The target is the type IV pilus assembly protein PilZ from Nitrobacteraceae.

Target sequence: MDDKRSSLRRRVLKAGTIVFGGGGISCTVRNLSASGAALDVASPMGIPEQFELMIETDALARPCHVIWRKEKRIGIAFRQGA

Starting antibody Fv, numbered sequentially along each chain: VH: QVQLQESGPGLVKPSETLSLTCTVSGFSVSSNALHWVRQAPGKGLEWLGVILPGGLTSYNTPFTSRLTISVDTSKNQFSLKLSSVTAADTAVYYCARFTVQGDAHWGQGTLVTVSS VL: EIVLTQSPDFQSVTPKEKVTITCRASQSVSNYLHWYQQKPDQSPKLLIKHISTLESGIPSRFSGSGSGTDFTLTINSLEAEDAATYYCQQGYSALVTFGQGTKLEIK

The predicted pose of the binder on its target:
């Protein structure tokens, strides 16, 4: 039986874009919270330690940095922004 | 080979909508960040906005109320609409592709004149 | 918004001289700083990407340097065909910005 935390992570799925260098890489945003998220990506290779994340429902790009990387997922923390 | 080409009317009347299309080859509009940049006569380069993979857009602040950038994946094109134009919108308009690897590909540019 | 300020706005230069153009960013742009050359009636041409990486086909008399907020484009031994307007560009954020441009003319 999945724990409560695992169920909540599966319920937060939003389209997003990892933005750096004037370009973008599509991702799926999972487990979004005030402090961070997990991002599903086709490949974690070439994604820098710092970037901006645009989420389909947000008006602003959010600065963030990588906490961990796995096969097709990265964990990020949001930076304190303006 | 990567190519971008702007097309659209070269003359637009004040208060109307400026509409341009960029036709691309050598890459897919759906998986790239696609930009519009303009240059008024004798002036510098002015970034207008981008459409990102997945369809999210980001516009330069002065244009947020007037600018729409969109894609047509079936034609491998992306477009610009700028509403309520004035003489200040007279410029050469460029479409461009900037990649995360630092590559830059530009169209040849098209002059749009706003005049009665 | 990240503002890029170039210096000088304009310079008239004798052939064979060294030319230095600066670009100052209002905040750090990491290595996402690029230089373009634009001649009359032409599209901008990428010269240098990521501060110092010369594009294929660009003469070695062009070089770039700097870090963080302060960047320099250098033309060693200026040639007549280098008369043009030069722009720096940043792409660190979701918004792209350009410097105001530096116009070089030959004396």
């Amino acid at each position: 039986m999945d724990d409560k935390r695992s169920s909540l992570r599966r319920r937060v799925l939003k389209a997003g874009t990892i933005v750096f260098g004037g370009g973008g890489i599509s991702c799926t945003v999972r487990n979004l919270s005030a402090s961070g998220a997990a991002l599903d990506v086709a490949s974690p290779m070439g994604i820098p330690e710092q970037f901006e994340l645009m989420i389909e429902t947000d008006a602003l790009a959010r600065p963030c940095h990588v906490i961990w990387r796995k096969e097709k997922r990265i964990g990020i923390a949001f930076r304190q922004g303006a | 080979q990567v190519q971008l080409q702007e097309s659209g009317p070269g003359l637009v009347k004040p208060s109307e909508t400026l509409s341009l299309t960029c036709t691309v080859s050598g890459f897919s509009v759906s998986s790239n960040a696609l930009h519009w940049v303009r240059q008024a006569p004798g002036k510098g380069l002015e970034w207008l906005g981008v459409i990102l993979p997945g369809g999210l857009t980001s516009y330069n602040t002065p244009f947020t109320s007037r600018l729409t950038i969109s894609v047509d994946t079936s034609k491998n094109q992306f477009s610009l609409k700028l509403s309520s134009v004035t003489a200040a919108d007279t410029a050469v308009y460029y479409c461009a592709r900037f990649t995360v690897q630092g590559d830059a590909h530009w169209g040849q540019g098209t002059l749009v004149t706003v005049s009665s | 918004e990240i503002v890029l300020t170039q210096s000088p706005d304009f310079q008239s230069v004798t052939p064979k001289e060294k030319v230095t153009i600066t670009c100052r960013a209002s905040q750090s742009v990491s290595n996402y700083l690029h230089w373009y050359q634009q001649k009359p009636d032409q599209s901008p041409k990428l010269l240098i990407k990521h501060i110092s990486t010369l594009e294929s086909g660009i003469p070695s008399r062009f070089s770039g340097s700097g870090s963080g907020t302060d960047f320099t484009l250098t033309i060693n031994s200026l040639e007549a065909e280098d008369a043009a307007t030069y722009y720096c560009q940043q792409g660190y954020s979701a918004l792209v910005t350009f410097g105001q441009g530096t116009k070089l003319e030959i004396k």

All structures and binding effects below are model predictions, and experiments might show something different.

The first mutant puts heavy P53A into the starting design, which serves as the reference. Heavy Pro53, in CDR-H2, rests on target Gly24 and hydrogen-bonds through its backbone to target Thr17. The modelled interaction gets weaker, so proline stays. The mutant cannot be placed reliably on the target, perhaps because the proline ring is needed to hold the loop in shape.

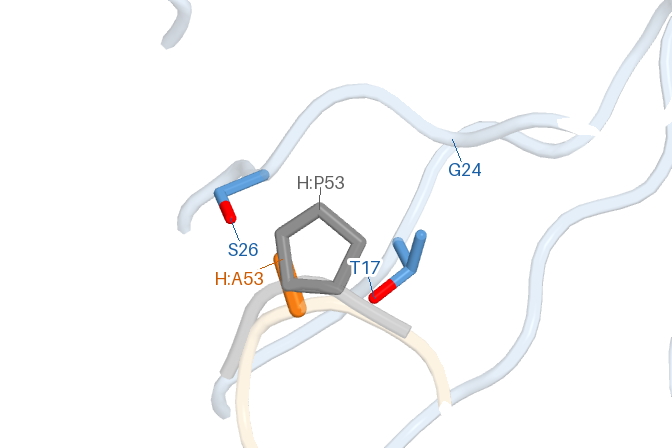
Heavy P53A, with the old side chain in gray, the new one in orange, and target Thr17, Gly24 and Ser26 in blue. Only one of the repeated predictions is pictured each time, with dashes for its possible hydrogen bonds; a bond that most other predictions lack is treated as absent in the text.

Heavy T99Q changes a CDR-H3 threonine that only grazes target Gly21. The substitution is predicted to diminish binding and is dropped. No dependable binding geometry emerges, which so faint an original contact does not explain.

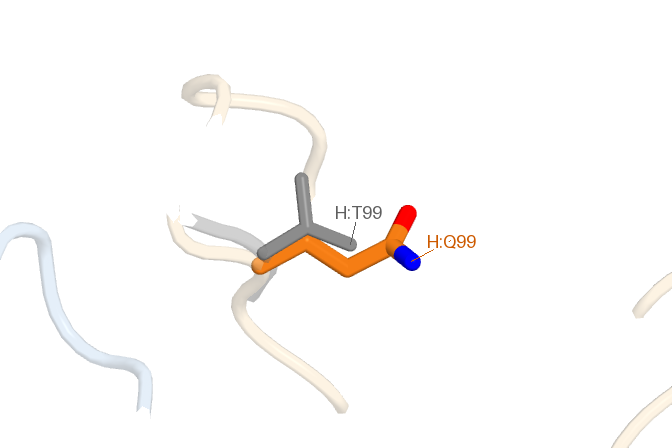
The site of heavy T99Q, with no target residue near enough to draw.

Heavy L52Q replaces a CDR-H2 leucine lying against target Thr17 and Val19. Predicted binding is about the same, and the reference keeps leucine. The glutamine touches target Thr17 and Met54, suggesting that a flexible polar side chain of similar size can fill this space.

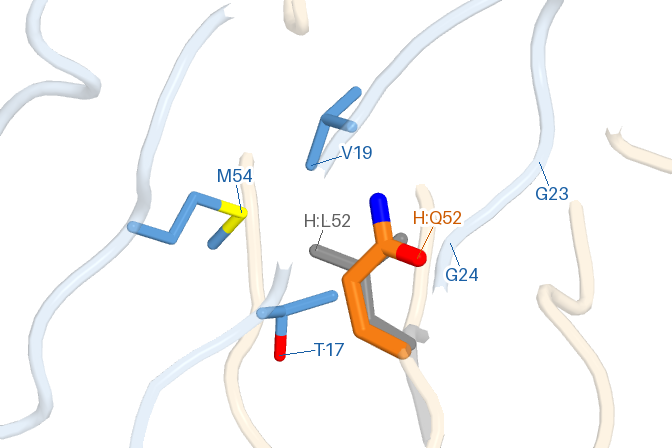
Heavy L52Q beside target Thr17, Val19, Gly23, Gly24 and Met54.

Light G91A adds a methyl group in CDR-L3, where the glycine makes backbone-to-backbone hydrogen bonds with target Gly21 and Gly22. The modelled interface improves, and this mutant becomes the reference. Both bonds survive, the alanine sits against target Gly21, and heavy His35 gains packing with target Gly22. The methyl probably fills space left open by the target's glycines, which have no side chains.

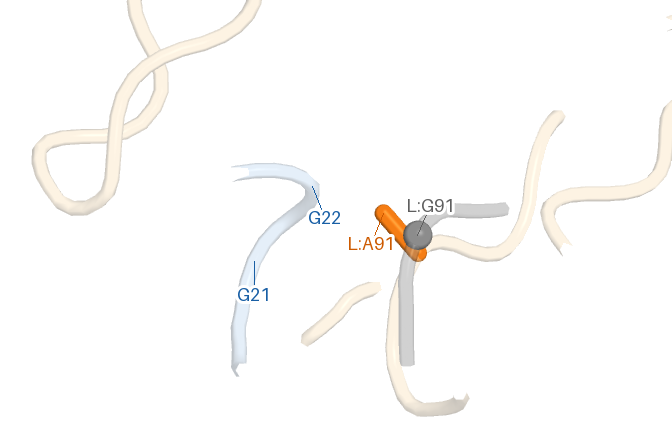
Light G91A with target Gly21 and Gly22.

Heavy L52F puts an aromatic ring in place of the leucine, which now contacts target Thr17, Val19 and Met54. By the model, this mutant is far less likely to bind, and it is discarded. Its placement on the target is uncertain. Since glutamine is tolerated here, the ring's bulk and rigidity are the likely problem.

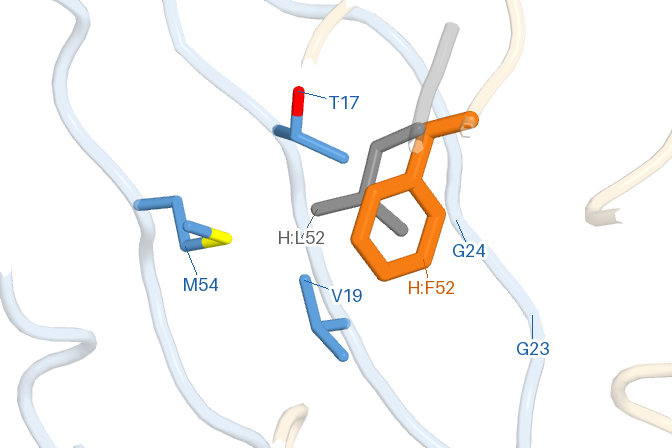
Heavy L52F among target Thr17, Val19, Gly23, Gly24 and Met54.

Heavy A33M and light A94S are made together. Heavy Ala33, in CDR-H1, touches target Gly23, while the backbone of light Ala94, in CDR-L3, hydrogen-bonds to target Glu52. The modelled interface deteriorates sharply, and neither substitution is kept. No reliable complex is predicted. Methionine may crowd the target backbone, but the two effects cannot be separated.

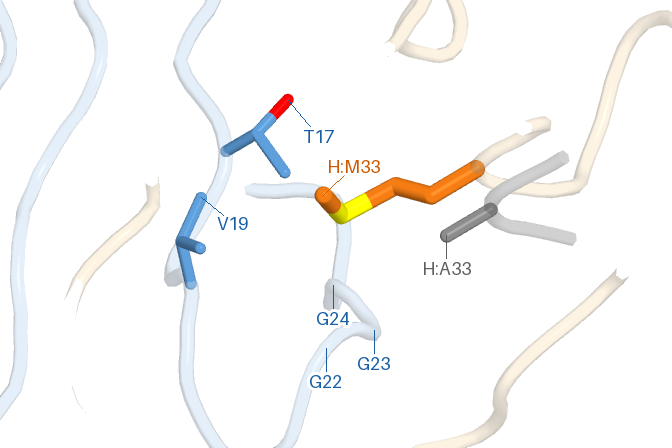
Heavy A33M with target Thr17, Val19, Gly22, Gly23 and Gly24.

Heavy T99H alters the threonine that lightly brushes target Gly21 and Gly23 in the current reference. The mutant is roughly level by the score, so threonine remains. Histidine keeps only a faint contact with target Gly21 and seems to be accommodated without adding anything.

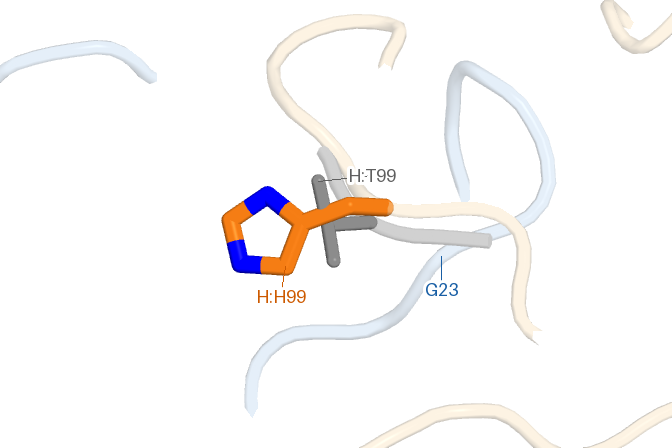
Heavy T99H near target Gly23.

Heavy V100T swaps a methyl for a hydroxyl on a CDR-H3 valine that lies against target Phe20, Gly23 and Ile25. The modelled interaction gets stronger, and the substitution is carried forward. Threonine contacts target Phe20, Gly23 and Gly24. It preserves the branched shape, and its polarity may better suit the exposed backbone of these glycines, although no new hydrogen bond appears.

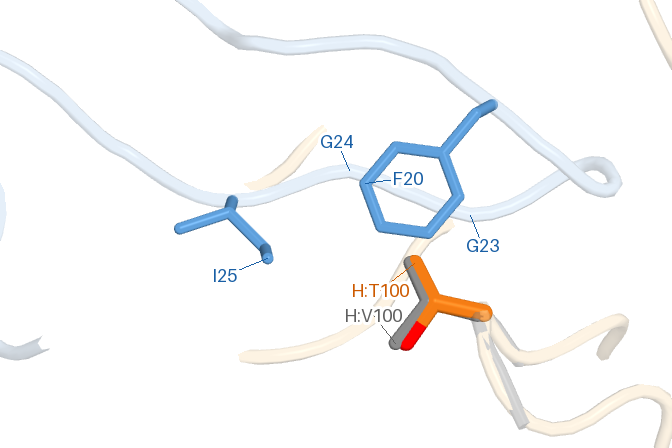
Heavy V100T alongside target Phe20, Gly23, Gly24 and Ile25.

The next mutant combines heavy H35V and light Y32G. Heavy His35, in CDR-H1, touches target Gly22 and hydrogen-bonds to its backbone, and light Tyr32, in CDR-L1, covers target Phe20 and Gly21. The pair is predicted to diminish binding greatly, leaving the reference unchanged. The model finds no convincing bound arrangement. Losing the hydrogen bond, the aromatic surface or both could be responsible.

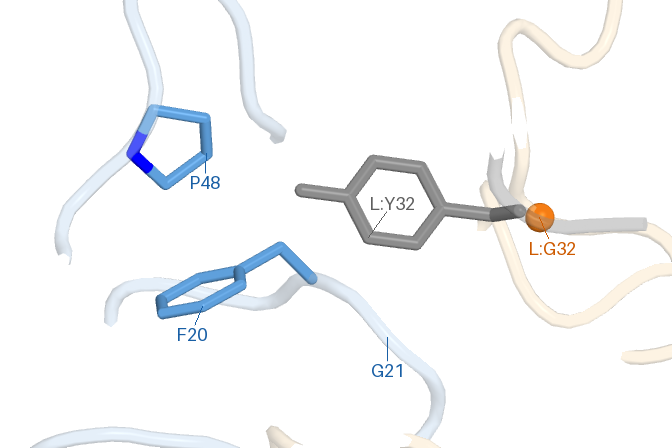
Light Y32G with target Phe20, Gly21 and Pro48.

Light S93D replaces a CDR-L3 serine that hydrogen-bonds to target Glu52. The mutant is far inferior by the score and is set aside. Aspartate makes a backbone-to-backbone bond with target Gly22, but its negative charge lies against that of target Glu52. Repulsion probably shifts the interface, as heavy His35, Leu52 and Leu56 lose packing with target Gly22, Val19 and Ile55, respectively.

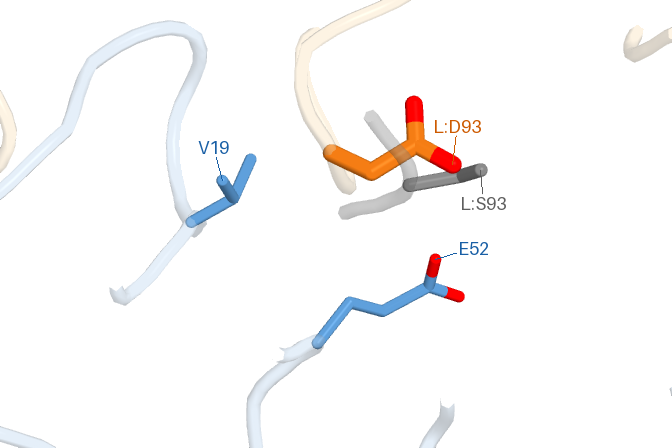
Light S93D next to target Val19 and Glu52.

Heavy A33L enlarges the alanine that meets target Gly23. The modelled interaction gets weaker, and alanine is retained. Leucine reaches target Val19, Gly23 and Gly24, and light Tyr92 picks up target Gln50. However, heavy Leu52 loses target Val19, and heavy Pro53 loses its hold on target Thr17 and Gly24. The larger side chain seems to win its contacts by displacing CDR-H2.

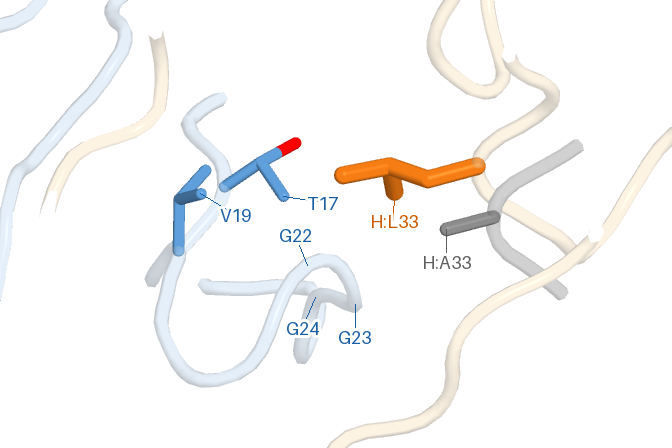
Heavy A33L facing target Thr17, Val19, Gly22, Gly23 and Gly24.

Heavy S31N and heavy G54Q come as a pair. Heavy Ser31, in CDR-H1, has no consistent target contact, and heavy Gly54, in CDR-H2, just reaches target Ser26. Together they are predicted to boost binding, and both enter the reference. The asparagine also lacks a consistent contact, whereas the glutamine lies against target Ala15 and Ser26 and hydrogen-bonds to the backbone of target Gly16 and Cys27. Those bonds offer a plausible explanation, though this mutant alone cannot assign the credit.

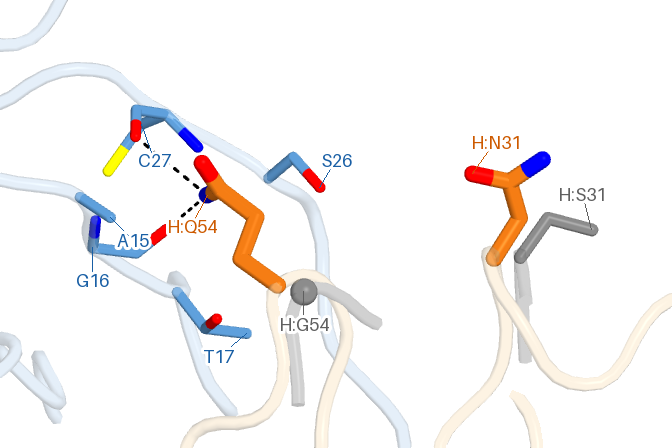
Heavy G54Q and S31N, with target Ala15, Gly16, Thr17, Ser26 and Cys27.

Light Y92R changes a CDR-L3 tyrosine that hydrogen-bonds to target Arg79. The model rates the mutant less likely to bind, so tyrosine stays. The new arginine only skims target Val19, Phe20 and Gly21. Light Ser93 gains contacts with target Gly22 and Glu52, but light Ala94 loses its bond to target Glu52 and heavy Leu56 leaves target Gly16. The lost tyrosine bond and a positive charge introduced near target Arg79 may both contribute.

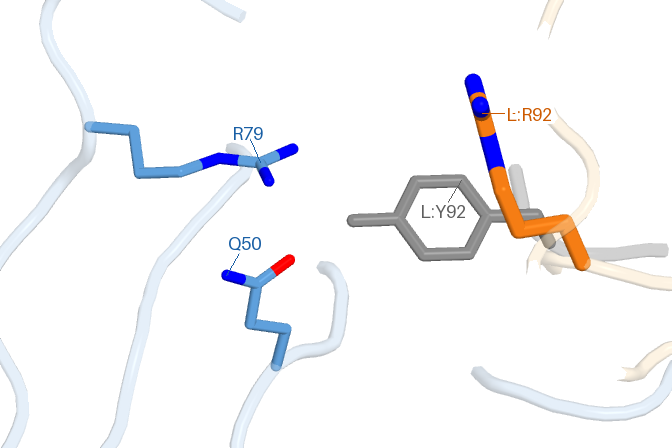
Light Y92R with target Gln50 and Arg79.

Heavy T99Y substitutes tyrosine for the threonine at the fringe of target Gly21 and Gly23. The modelled interface deteriorates severely, and the mutant is dropped. It has no well-defined position on the target. Tyrosine may be too large, but size alone does not explain why histidine is tolerated here and glutamine is not.

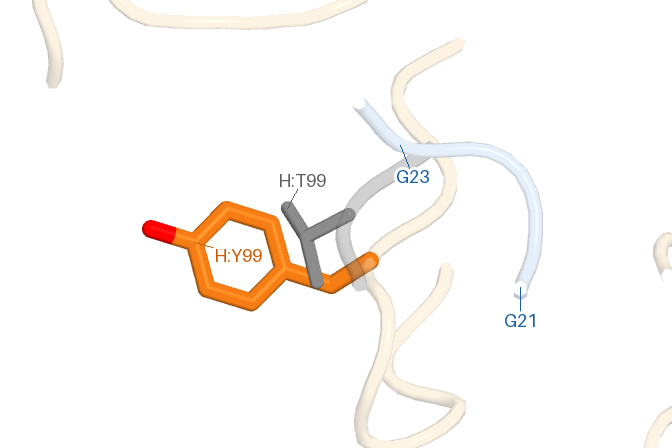
Heavy T99Y near target Gly21 and Gly23.

Heavy P53E replaces the proline that touches target Gly24 and bonds through its backbone to target Thr17. It is predicted to diminish binding and is not kept. The glutamate and heavy Gln54 both hydrogen-bond to target Ser26, but heavy Leu52 and Thr100 lose target Val19 and Ile25, respectively. As with alanine, the loop probably misses proline's constraint.

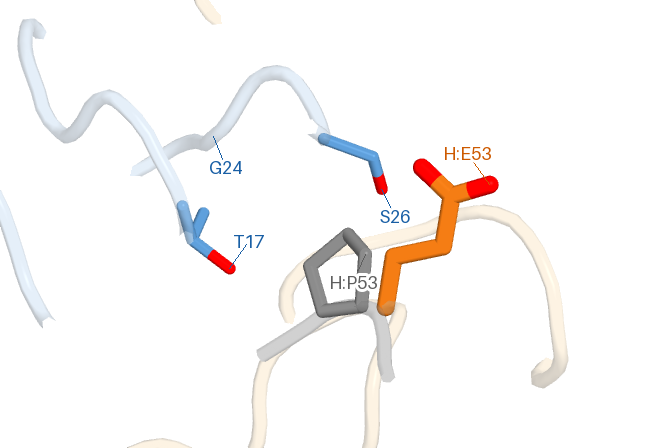
Heavy P53E with target Thr17, Gly24 and Ser26.

Heavy L34V shortens a CDR-H1 leucine that makes no lasting contact with the target. This mutant is superior by the score and takes over as the reference. Valine makes no lasting contact either, and light Ala91 loses its backbone bond to target Gly22. The contacts do not explain the gain, though the neighboring heavy Ala33 and His35 might be subtly repositioned.

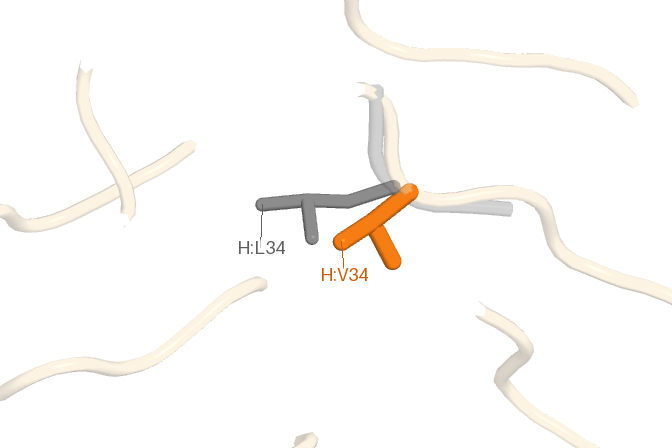
The site of heavy L34V, with no target residue near enough to draw.

Heavy Q54G removes the glutamine that touches target Ala15 and Ser26 and bonds to the backbone of target Gly16 and Cys27. The modelled interaction gets much weaker, so glutamine stays. Glycine merely brushes target Ser26. Light Ala91 regains its bond to target Gly22, but heavy Ala33 loses target Gly23 and light Tyr92 loses a bond to target Gln50. With heavy Asn31 still present, this reversal isolates the glutamine as a major contributor to predicted binding.

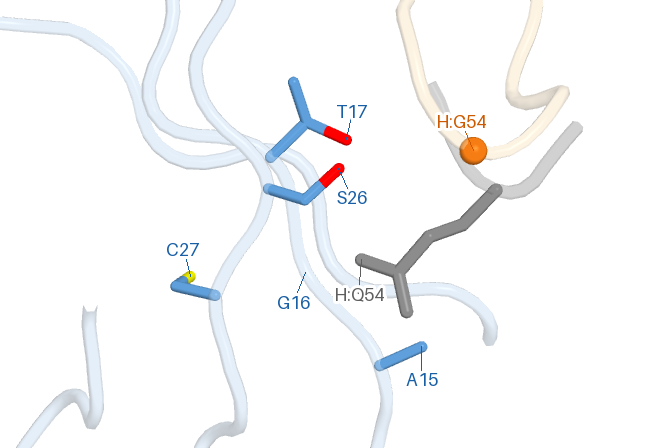
Heavy Q54G beside target Ala15, Gly16, Thr17, Ser26 and Cys27.

Heavy N31Q lengthens an asparagine that now grazes target Gly24. The mutant is inferior by the score, and asparagine is retained. Glutamine makes the same faint contact, leaving the difference unexplained.

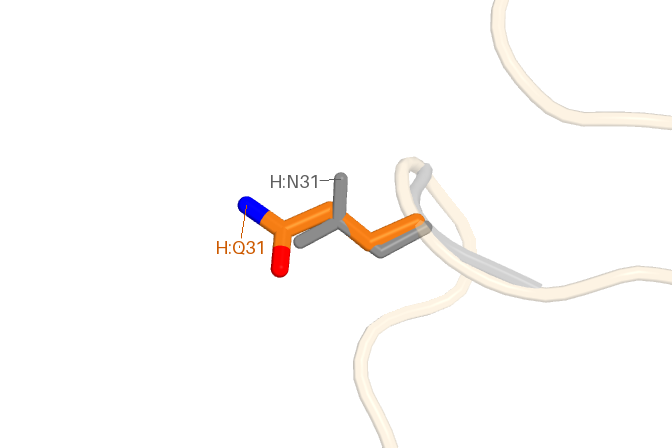
The site of heavy N31Q, with no target residue close enough to show.

The best design carries heavy S31N, L34V, G54Q and V100T with light G91A. By the model it is far more likely to bind than the start, and its interface is predicted with confidence.

Final design: VH: QVQLQESGPGLVKPSETLSLTCTVSGFSVSNNAVHWVRQAPGKGLEWLGVILPQGLTSYNTPFTSRLTISVDTSKNQFSLKLSSVTAADTAVYYCARFTTQGDAHWGQGTLVTVSS VL: EIVLTQSPDFQSVTPKEKVTITCRASQSVSNYLHWYQQKPDQSPKLLIKHISTLESGIPSRFSGSGSGTDFTLTINSLEAEDAATYYCQQAYSALVTFGQGTKLEIK

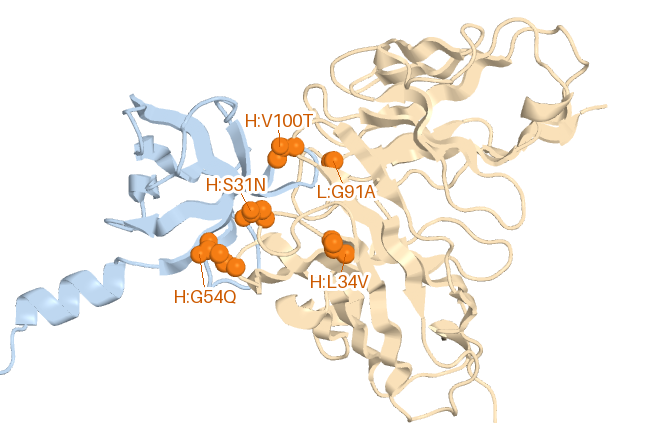
The final complex, with the target in pale blue, the binder in pale orange and the substituted side chains as orange spheres.

The predictions favor a binder that closely surrounds target Gly21 to Gly24: small alanines at heavy 33 and light 91, threonine at heavy 100, and the hydrogen-bonding heavy His35 and aromatic light Tyr32, which are tested only together. Along the adjoining target strands, they favor a medium-sized side chain at heavy 52, proline at heavy 53 and especially a glutamine at heavy 54 that bonds to the target backbone, with heavy Leu56 adding nonpolar contact. Neutral hydroxyl side chains at light 92 and 93 suit target Gln50 and Glu52. The changes to avoid are extra bulk at heavy 33, large aromatic rings at heavy 52 or 99, and like charges near target Glu52 or Arg79.